# Nanobody variants against an Ahc2-like protein

The target was a Kazachstania protein similar to Saccharomyces cerevisiae Ahc2 (YCR082W), a component of the ADA histone acetyltransferase complex.

Target sequence: MSKEHDYVQEFQGKDLEENEDLRALLQQKKYLERKLVEKQEFETKLQQLYDQIDRTKNYQELVDGLTNCRALLSEIFTREGQAKRNPLQAGQIELDWSKYGLDLAAYVAEHEQLLKSYEQGMLD

Starting nanobody, numbered sequentially along the chain: QVQLVESGGGLVQAGGSLRLSCAASGSISNVRLMGWYRQAPGKQRELVATITIGGITAYADSVKGRFTISRDNAKNTVYLQMNSLKPEDTAVYYCRHLVRRGPSLEYYWGQGTQVTVSS

Predicted complex (target, then binder):
């Protein structure tokens, strides 16, 4: 009885090790799938903002679009800061946030030159 | 792989005209913003003119009324018609395309074309 009980626990211990490896792989898969969804949702938001700017036909629409871009920049900066304070959650998110921030900031700066020209064009 | 090639620069007398063009030398798509910049000796590169895909334009104060930007979306080509040229317009002129690749942005610059306006 004692040896058979030990054998069953040892065998379940080996099965548990295999199950723990499988469990770790499944958890990693779920984590990666969740991060992919988060990335896709945020990238869709970025593309919608770029589409909004691309569709503008007047300077008020451009102002509205850039206001939305500045709000998203503020969110990116906040998310980047949170990722730095919690590195276990920051890995892939931190890399993506930095790239999004650089691209969006450059885009905003470029389009701000259009707004300056609009202000001058009102004198024409 | 993609290169922007400016053409139409050269030497011109004050009061004259030049037409710059800039075409892509490879396959390029989703060009959203096209523009012309210039850099005079000893100065920083400055915006001359820019145009959105929706047709919104902007010009530097120093060129308003004299320069006209236009684009051909089918050819991914941008033009700068430069009239009433002045010696202070002397610079290397660069074209720039802003390209979207999904959520990412890429900037493409030409190598520049010299414009010299003699008094």
């Amino acid at each position: 009885m004692s040896k058979e009980h030990d054998y069953v626990q040892e065998f379940q211990g080996k099965d548990l090790e295999e199950n723990e490896d499988l469990r770790a792989l499944l958890q990693q898969k779920k984590y990666l799938e969740r991060k992919l969804v988060e990335k896709q949702e945020f990238e869709t938001k970025l593309q919608q903002l770029y589409d909004q700017i691309d569709r503008t036909k007047n300077y008020q629409e451009l102002v509205d679009g850039l206001t939305n871009c500045r709000a998203l920049l503020s969110e990116i900066f906040t998310r980047e800061g949170q990722a730095k304070r919690n590195p276990l959650q920051a890995g892939q998110i931190e890399l993506d946030w930095s790239k999004y921030g650089l691209d969006l900031a450059a885009y905003v700066a470029e389009h701000e030159q259009l707004l300056k020209s609009y202000e001058q064009g009102m004198l024409d | 792989q993609v290169q922007l090639v400016e053409s139409g620069g050269g030497l011109v007398q004050a009061g004259g005209s030049l037409r710059l063009s800039c075409a892509a030398s490879g396959s390029i798509s989703n060009v959203r913003l096209m523009g012309w910049y210039r850099q005079a000796p000893g100065k920083q590169r400055e915006l001359v003119a820019t145009i959105t895909i929706g047709g919104i334009t902007a010009y530097a104060d120093s060129v308003k009324g004299r320069f006209t930007i236009s684009r051909d979306n089918a050819k991914n080509t941008v033009y700068l018609q430069m009239n009433s040229l002045k010696p202070e317009d002397t610079a290397v002129y660069y074209c720039r395309h802003l390209v979207r690749r999904g959520p990412s942005l890429e900037y493409y610059w030409g190598q520049g074309t010299q414009v010299t306006v003699s008094s």

All structures and effects on binding described here were computed, not measured in a laboratory.

## CDR3 and the target helices

In trial 1, the binder swap Leu105→Ile in CDR3 was expected to raise affinity, and the variant became the baseline. Like leucine, isoleucine lay against target Tyr50, Asp103 and Tyr107, with a backbone hydrogen bond to Asp103. Binder Tyr107 gained a hydrogen bond to the target backbone, suggesting that the β-branched side chain reseated the loop.

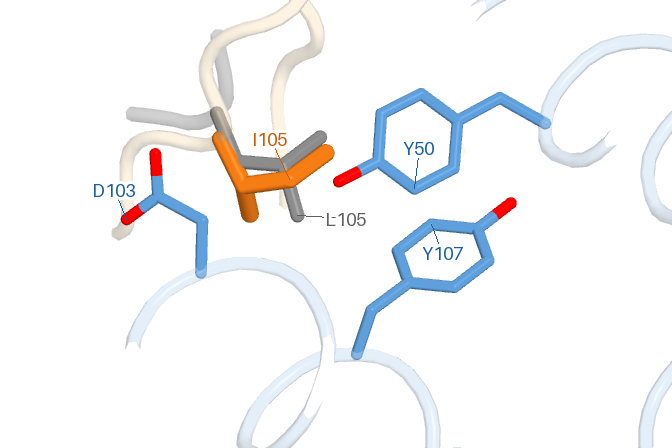
Leu105→Ile beside target Tyr50, Asp103 and Tyr107, with the old side chain gray, the new one orange and target residues blue. Only one of the repeated predictions is pictured each time, with dashes for its possible hydrogen bonds; the description keeps to bonds found in a majority of the models.

Trial 2 combined Arg100→Ser and Pro103→Gly in CDR3, giving a binder likely on par with the baseline. Serine kept contact with target Tyr50 but lost arginine's salt bridge to Asp51 and hydrogen bond to Gln47. Glycine left target Glu43 and formed a backbone hydrogen bond to Tyr50, possibly compensating. Neither swap was kept.

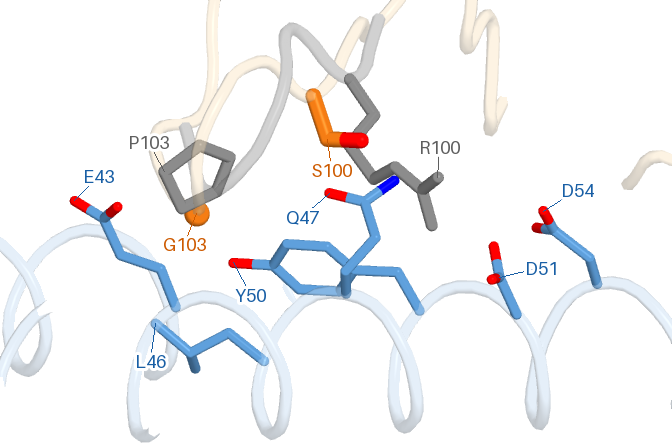
Arg100→Ser and Pro103→Gly near target Glu43, Gln47, Tyr50 and Asp51.

After Leu33→Ile in CDR1 and Ile105→Trp in CDR3 (trial 3), predicted affinity stood far below the baseline. Leu33 had rested on target Glu110, and the variant could not be placed reliably. Tryptophan may have been too bulky for the site by target Tyr50 and Tyr107, although either swap could have been responsible.

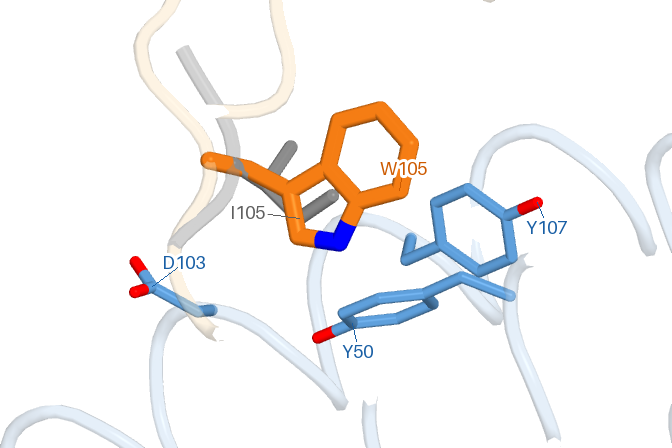
Ile105→Trp with target Tyr50, Asp103 and Tyr107.

## CDR2 and CDR3 across the binding face

As a result of Ile56→Ala in CDR2 and Pro103→Gly in CDR3 (trial 4), much predicted affinity was lost. No dependable binding arrangement emerged. Ile56 had covered the target's Thr56–Asn58 loop and Leu62, a surface too broad for alanine's methyl group. Because Gly103 had been tolerated in trial 2, albeit with another partner, alanine was the likelier cause.

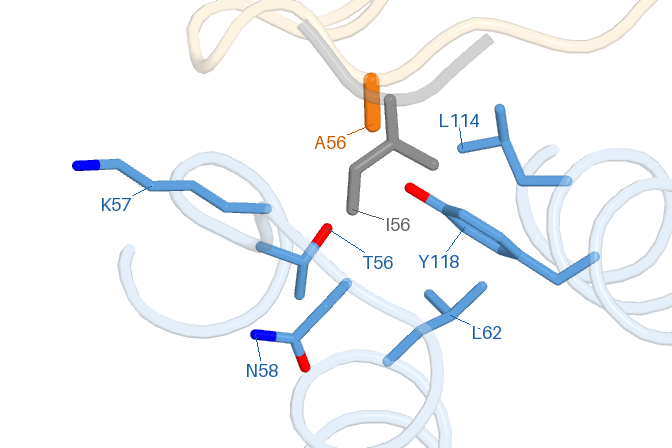
Ile56→Ala with target Thr56, Lys57, Asn58 and Leu62.

In trial 5, the CDR3 variant carrying Gly102→Ser and Ser104→Asn performed worse than the baseline in the prediction. Before and after, position 102 only grazed target Gln47, and position 104 target Lys99 and Asp103. Binder Ile105 lost its backbone hydrogen bond to Asp103, so the pair may have distorted the loop tip.

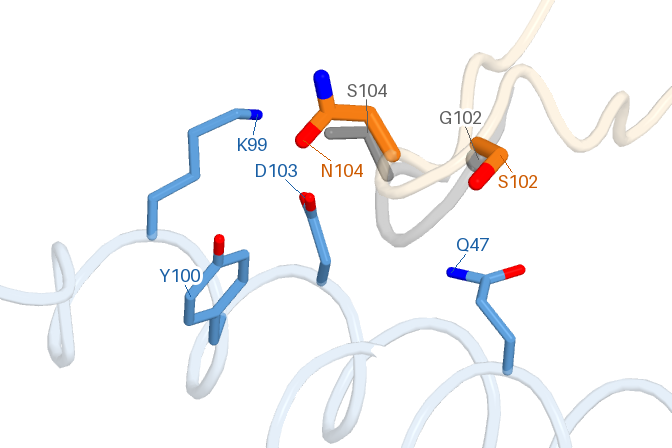
Gly102→Ser and Ser104→Asn near target Gln47, Lys99, Tyr100 and Asp103.

Trial 6 changed the binder by Ile56→Tyr and Tyr59→His in CDR2 and Arg96→Ser in CDR3, and a large predicted impairment followed. The model settled on no trustworthy complex. Serine could not reproduce Arg96's salt bridge to target Glu110, and tyrosine may have crowded the target loop, whereas binder Tyr59 had only brushed target Ser117. The separate contributions remained unknown.

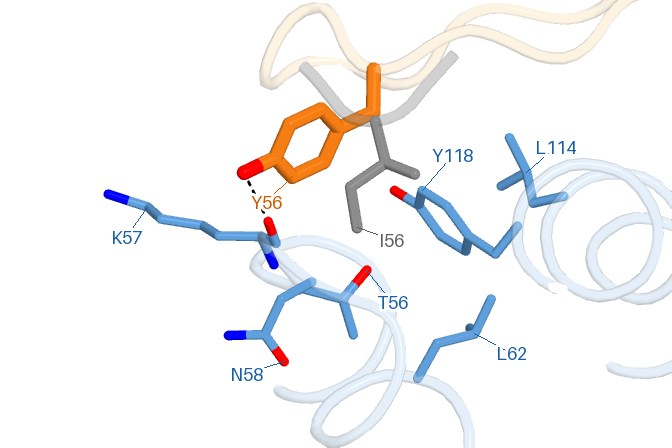
Ile56→Tyr with target Thr56, Lys57, Asn58 and Leu62.

In trial 7, Glu106→Val in CDR3 was expected to lower affinity. Neither residue made lasting contact with the target, but neighbouring binder Tyr107 lost its hydrogen bond to the backbone of target Tyr107. The effect was presumably indirect, through loop shape.

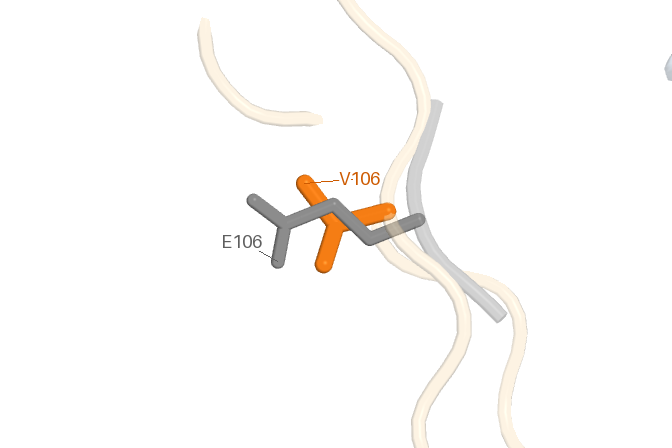
Glu106→Val, with no target residue close enough to be drawn.

## The CDRs near target Asp54 and Tyr107

Trial 8 combined Arg32→Gly in CDR1, Thr52→Asn in CDR2 and Leu98→Pro in CDR3, giving a likely better binder that became the baseline. Glycine gave up the salt bridge to target Asp54, and proline the contacts with target Tyr107 and Glu110. Where threonine had merely skimmed target Leu114, asparagine hydrogen-bonded to the backbone of target Thr56, and binder Ile53 reached Arg55. A closer CDR2 fit may have outweighed the losses, though this trial could not apportion credit.

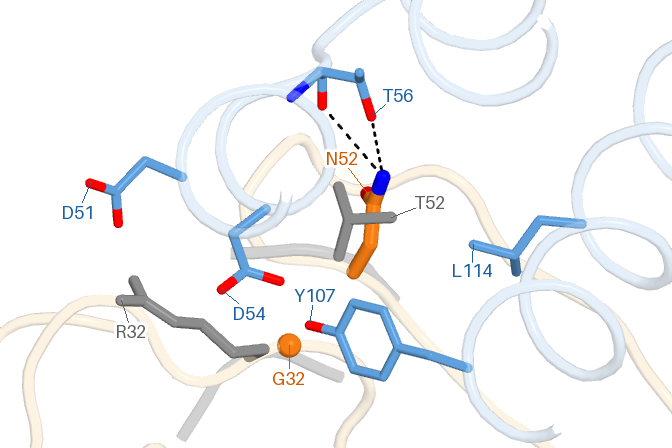
Arg32→Gly and Thr52→Asn near target Asp54, Thr56 and Leu114.

After Pro98→Leu and Tyr107→Phe in CDR3 (trial 9), predicted affinity stood above the baseline, and both swaps were carried forward. Restored Leu98 again met target Tyr107. Binder Phe107 lay against target Ala106 and Glu110, whereas tyrosine had only lightly touched Glu110. Added nonpolar contact at either position could explain the gain.

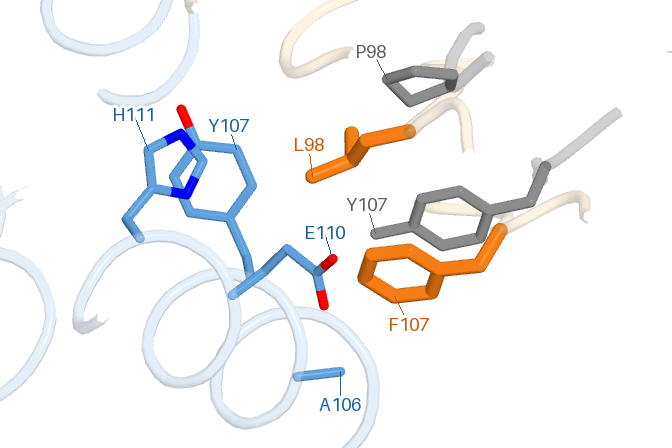
Pro98→Leu and Tyr107→Phe with target Ala106, Tyr107 and Glu110.

With Ser104→Ala in CDR3 (trial 10), predicted affinity was neither gained nor lost, and the baseline stood. Serine had been marginally close to target Lys99 and Asp103, and alanine to Asp103 alone, so the hydroxyl appeared dispensable.

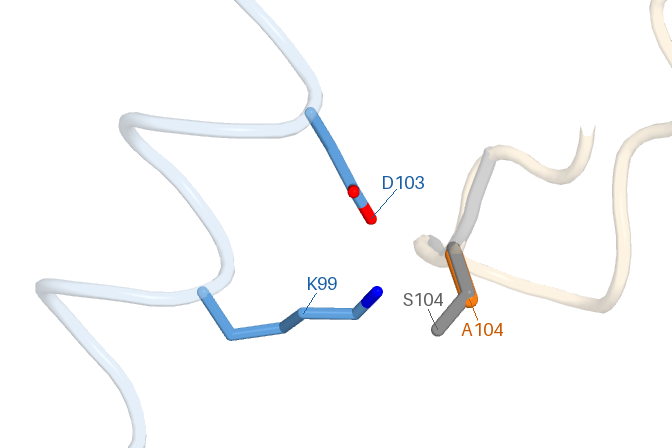
Ser104→Ala near target Lys99 and Asp103.

In trial 11, the CDR3 variant with Leu98→Ile and Ser104→Ile was modelled to perform on par with the baseline and was not kept. Ile98 added target Glu110 to its Tyr107 contact, and Ile104 reached target Tyr100. However, binder Ile105 lost its backbone hydrogen bond and Phe107 left target Glu110, so gains and losses may have cancelled.

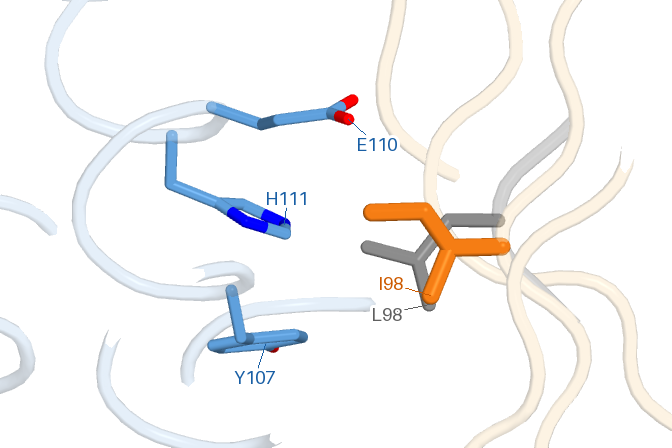
Leu98→Ile with target Tyr107, Glu110 and His111.

## CDR1 and CDR2 at the target's Ile53–Tyr59 segment

Trial 12 changed the binder by Gly32→Arg in CDR1 and Asn52→Thr in CDR2, and predicted binding was greatly impaired. Arginine regained the salt bridge to target Asp54, but threonine lacked asparagine's hydrogen bonds to the backbone of target Ile53, Asp54 and Thr56. Binder Ile53 and Gly54 also lost their main-chain bonds to Asp54. This network apparently mattered more than the charge pair.

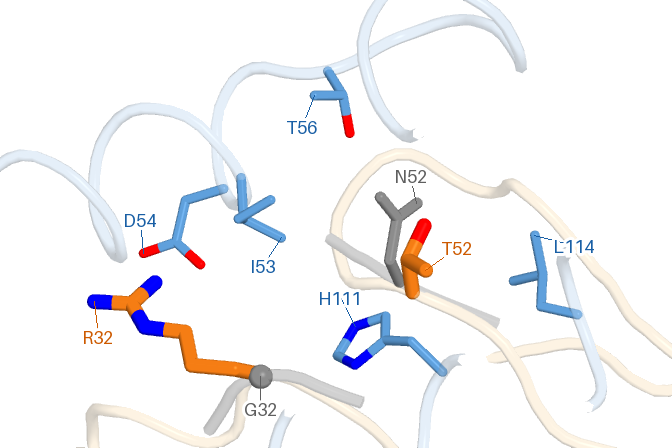
Gly32→Arg and Asn52→Thr with target Ile53, Asp54, Thr56 and Leu114.

In trial 13, Gly54→Lys in CDR2 was expected to lower affinity. Lysine lay along target Arg55 and Lys57, both also positively charged, and glycine's main-chain bond to target Asp54 disappeared. Binder Asn52 and Ile53 lost their bonds to Asp54 too, suggesting that glycine had allowed the loop's close approach.

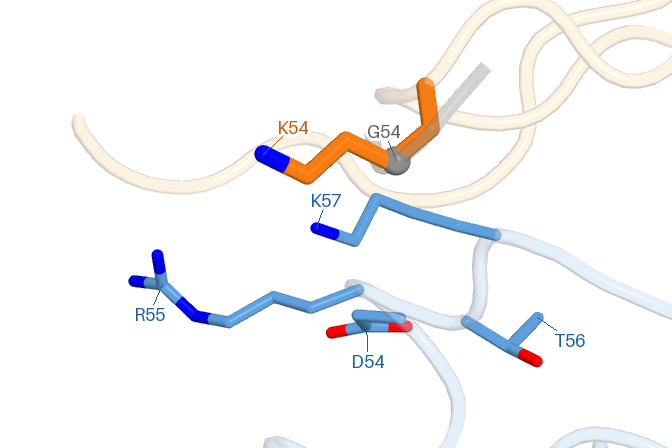
Gly54→Lys with target Asp54, Arg55 and Lys57.

Trial 14 paired Gly54→Lys in CDR2 with Ser104→Ala in CDR3, giving a likely poorer binder than the baseline. Lysine again met target Arg55 and Lys57, and the same hydrogen bonds were lost, while alanine remained peripheral. Together with trials 10 and 13, this implicated the lysine.

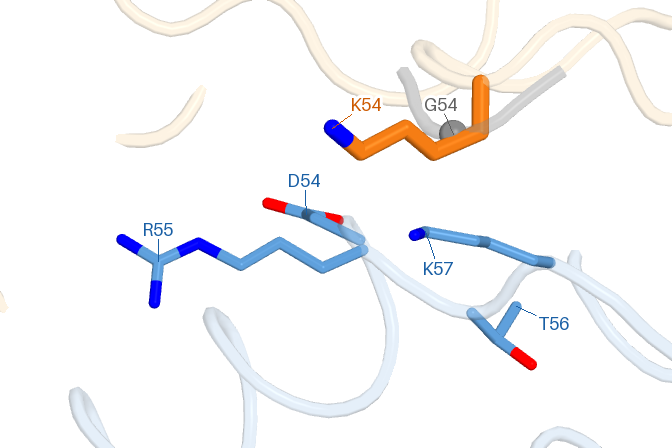
Gly54→Lys beside target Asp54, Arg55, Thr56 and Lys57.

After Gly32→Arg in CDR1, Ile56→Leu in CDR2 and Phe107→Tyr in CDR3 (trial 15), predicted affinity stood far below the baseline. Tyrosine preserved the contacts with target Ala106 and Glu110, but leucine sat more loosely than isoleucine against target Thr56 and Leu62. Arginine again paired with target Asp54, while binder Asn52 and Ile53 lost their bonds to its backbone, echoing trial 12.

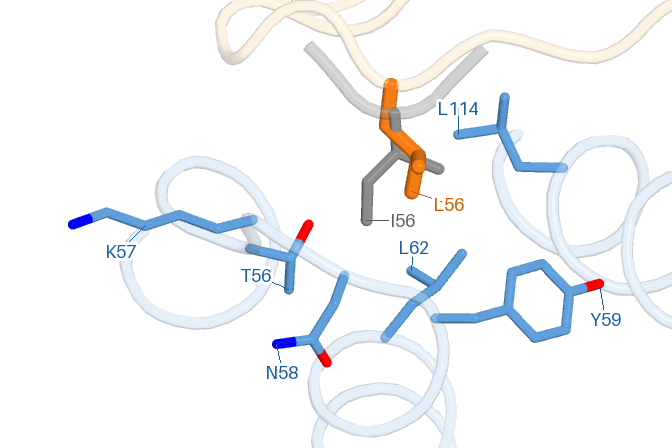
Ile56→Leu with target Thr56, Asn58, Leu62 and Leu114.

With Gly54→Lys and Ile56→Leu in CDR2 (trial 16), predicted affinity was neither gained nor lost, and the baseline was retained. Lysine lay near the like charge of target Arg55, and CDR2's bonds to the Asp54 backbone were again lost. Leucine shifted onto target Asn58 and Tyr59, while binder Asn52 hydrogen-bonded to target Thr56 and binder Thr57 to target Tyr59. This alternative seating seemed to offset the cost of lysine.

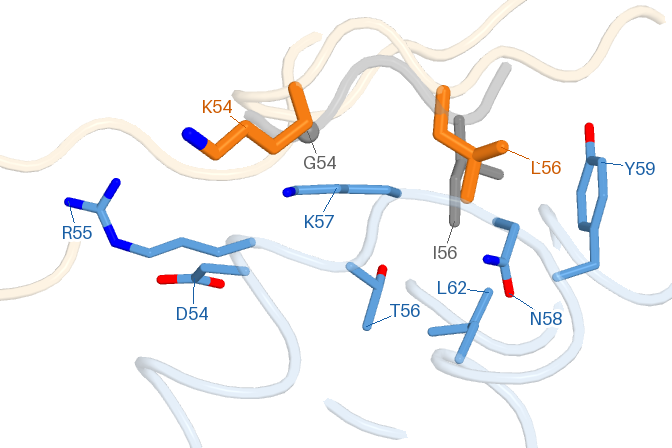
Gly54→Lys and Ile56→Leu with target Arg55, Lys57, Asn58 and Tyr59.

In trial 17, the CDR1 variant with Gly32→Arg alone performed far worse than the baseline in the prediction. The salt bridge to target Asp54 returned, yet binder Asn52 lost its bonds to the backbone of target Ile53, Asp54 and Thr56. Arginine probably kept CDR2 from seating, which could also account for trials 12 and 15.

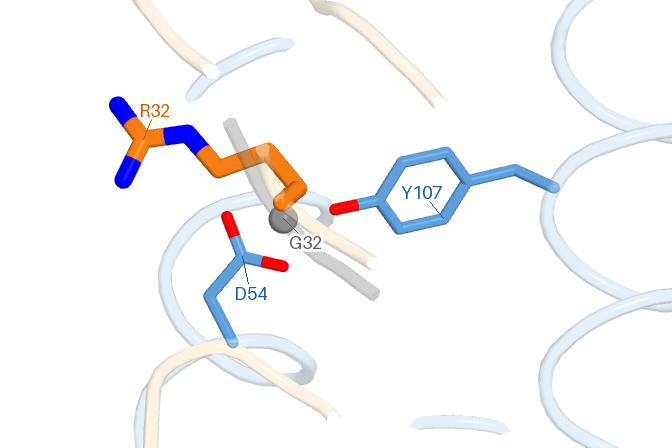
Gly32→Arg with target Asp54 and Tyr107.

## The interface as a whole

The best design came from trial 9 and differed from the start by Arg32→Gly, Thr52→Asn, Leu105→Ile and Tyr107→Phe. It was predicted to bind far better than the starting nanobody, with a confidently modelled interface.

Final sequence: QVQLVESGGGLVQAGGSLRLSCAASGSISNVGLMGWYRQAPGKQRELVATINIGGITAYADSVKGRFTISRDNAKNTVYLQMNSLKPEDTAVYYCRHLVRRGPSIEFYWGQGTQVTVSS

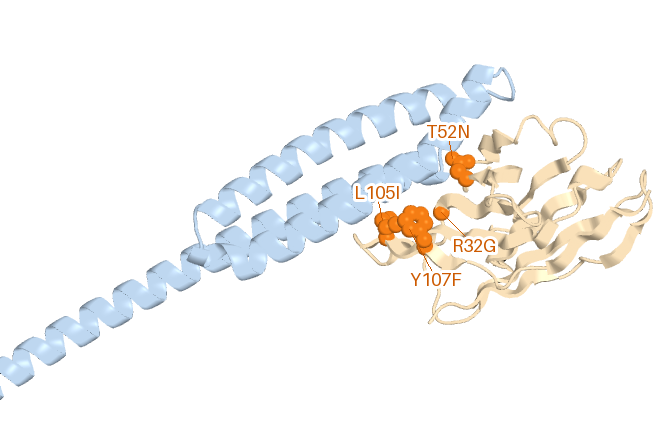
The final complex, with the target pale blue, the binder pale orange and side chains differing from the start as orange spheres.

Around target Ile53–Thr56, the predictions favored backbone hydrogen bonding, supplied by the amide of binder Asn52 and the main chain of Ile53 and Gly54. Glycine was preferred at binder position 32, and a branched aliphatic residue at 56 to cover the target loop.

Along the helices, they favored nonpolar side chains: binder Ile105 against target Tyr50 and Tyr107, Leu98 against Tyr107, and Phe107 against Ala106 and Glu110. Binder Leu33, Tyr37 and Arg96 surrounded target Glu110 with packing, a hydrogen bond and a salt bridge, although none was tested alone. Binder Arg100 paired with target Asp51 and Asp54 but appeared replaceable alongside Gly103, and position 104 accepted alanine.

The predictions disfavored arginine at binder position 32 in this design despite its salt bridge, lysine at 54 unless accompanied by Leu56, and valine at 106. Tryptophan at 105, alanine or tyrosine at 56 and serine at 96 were suspect, but appeared only in combined swaps.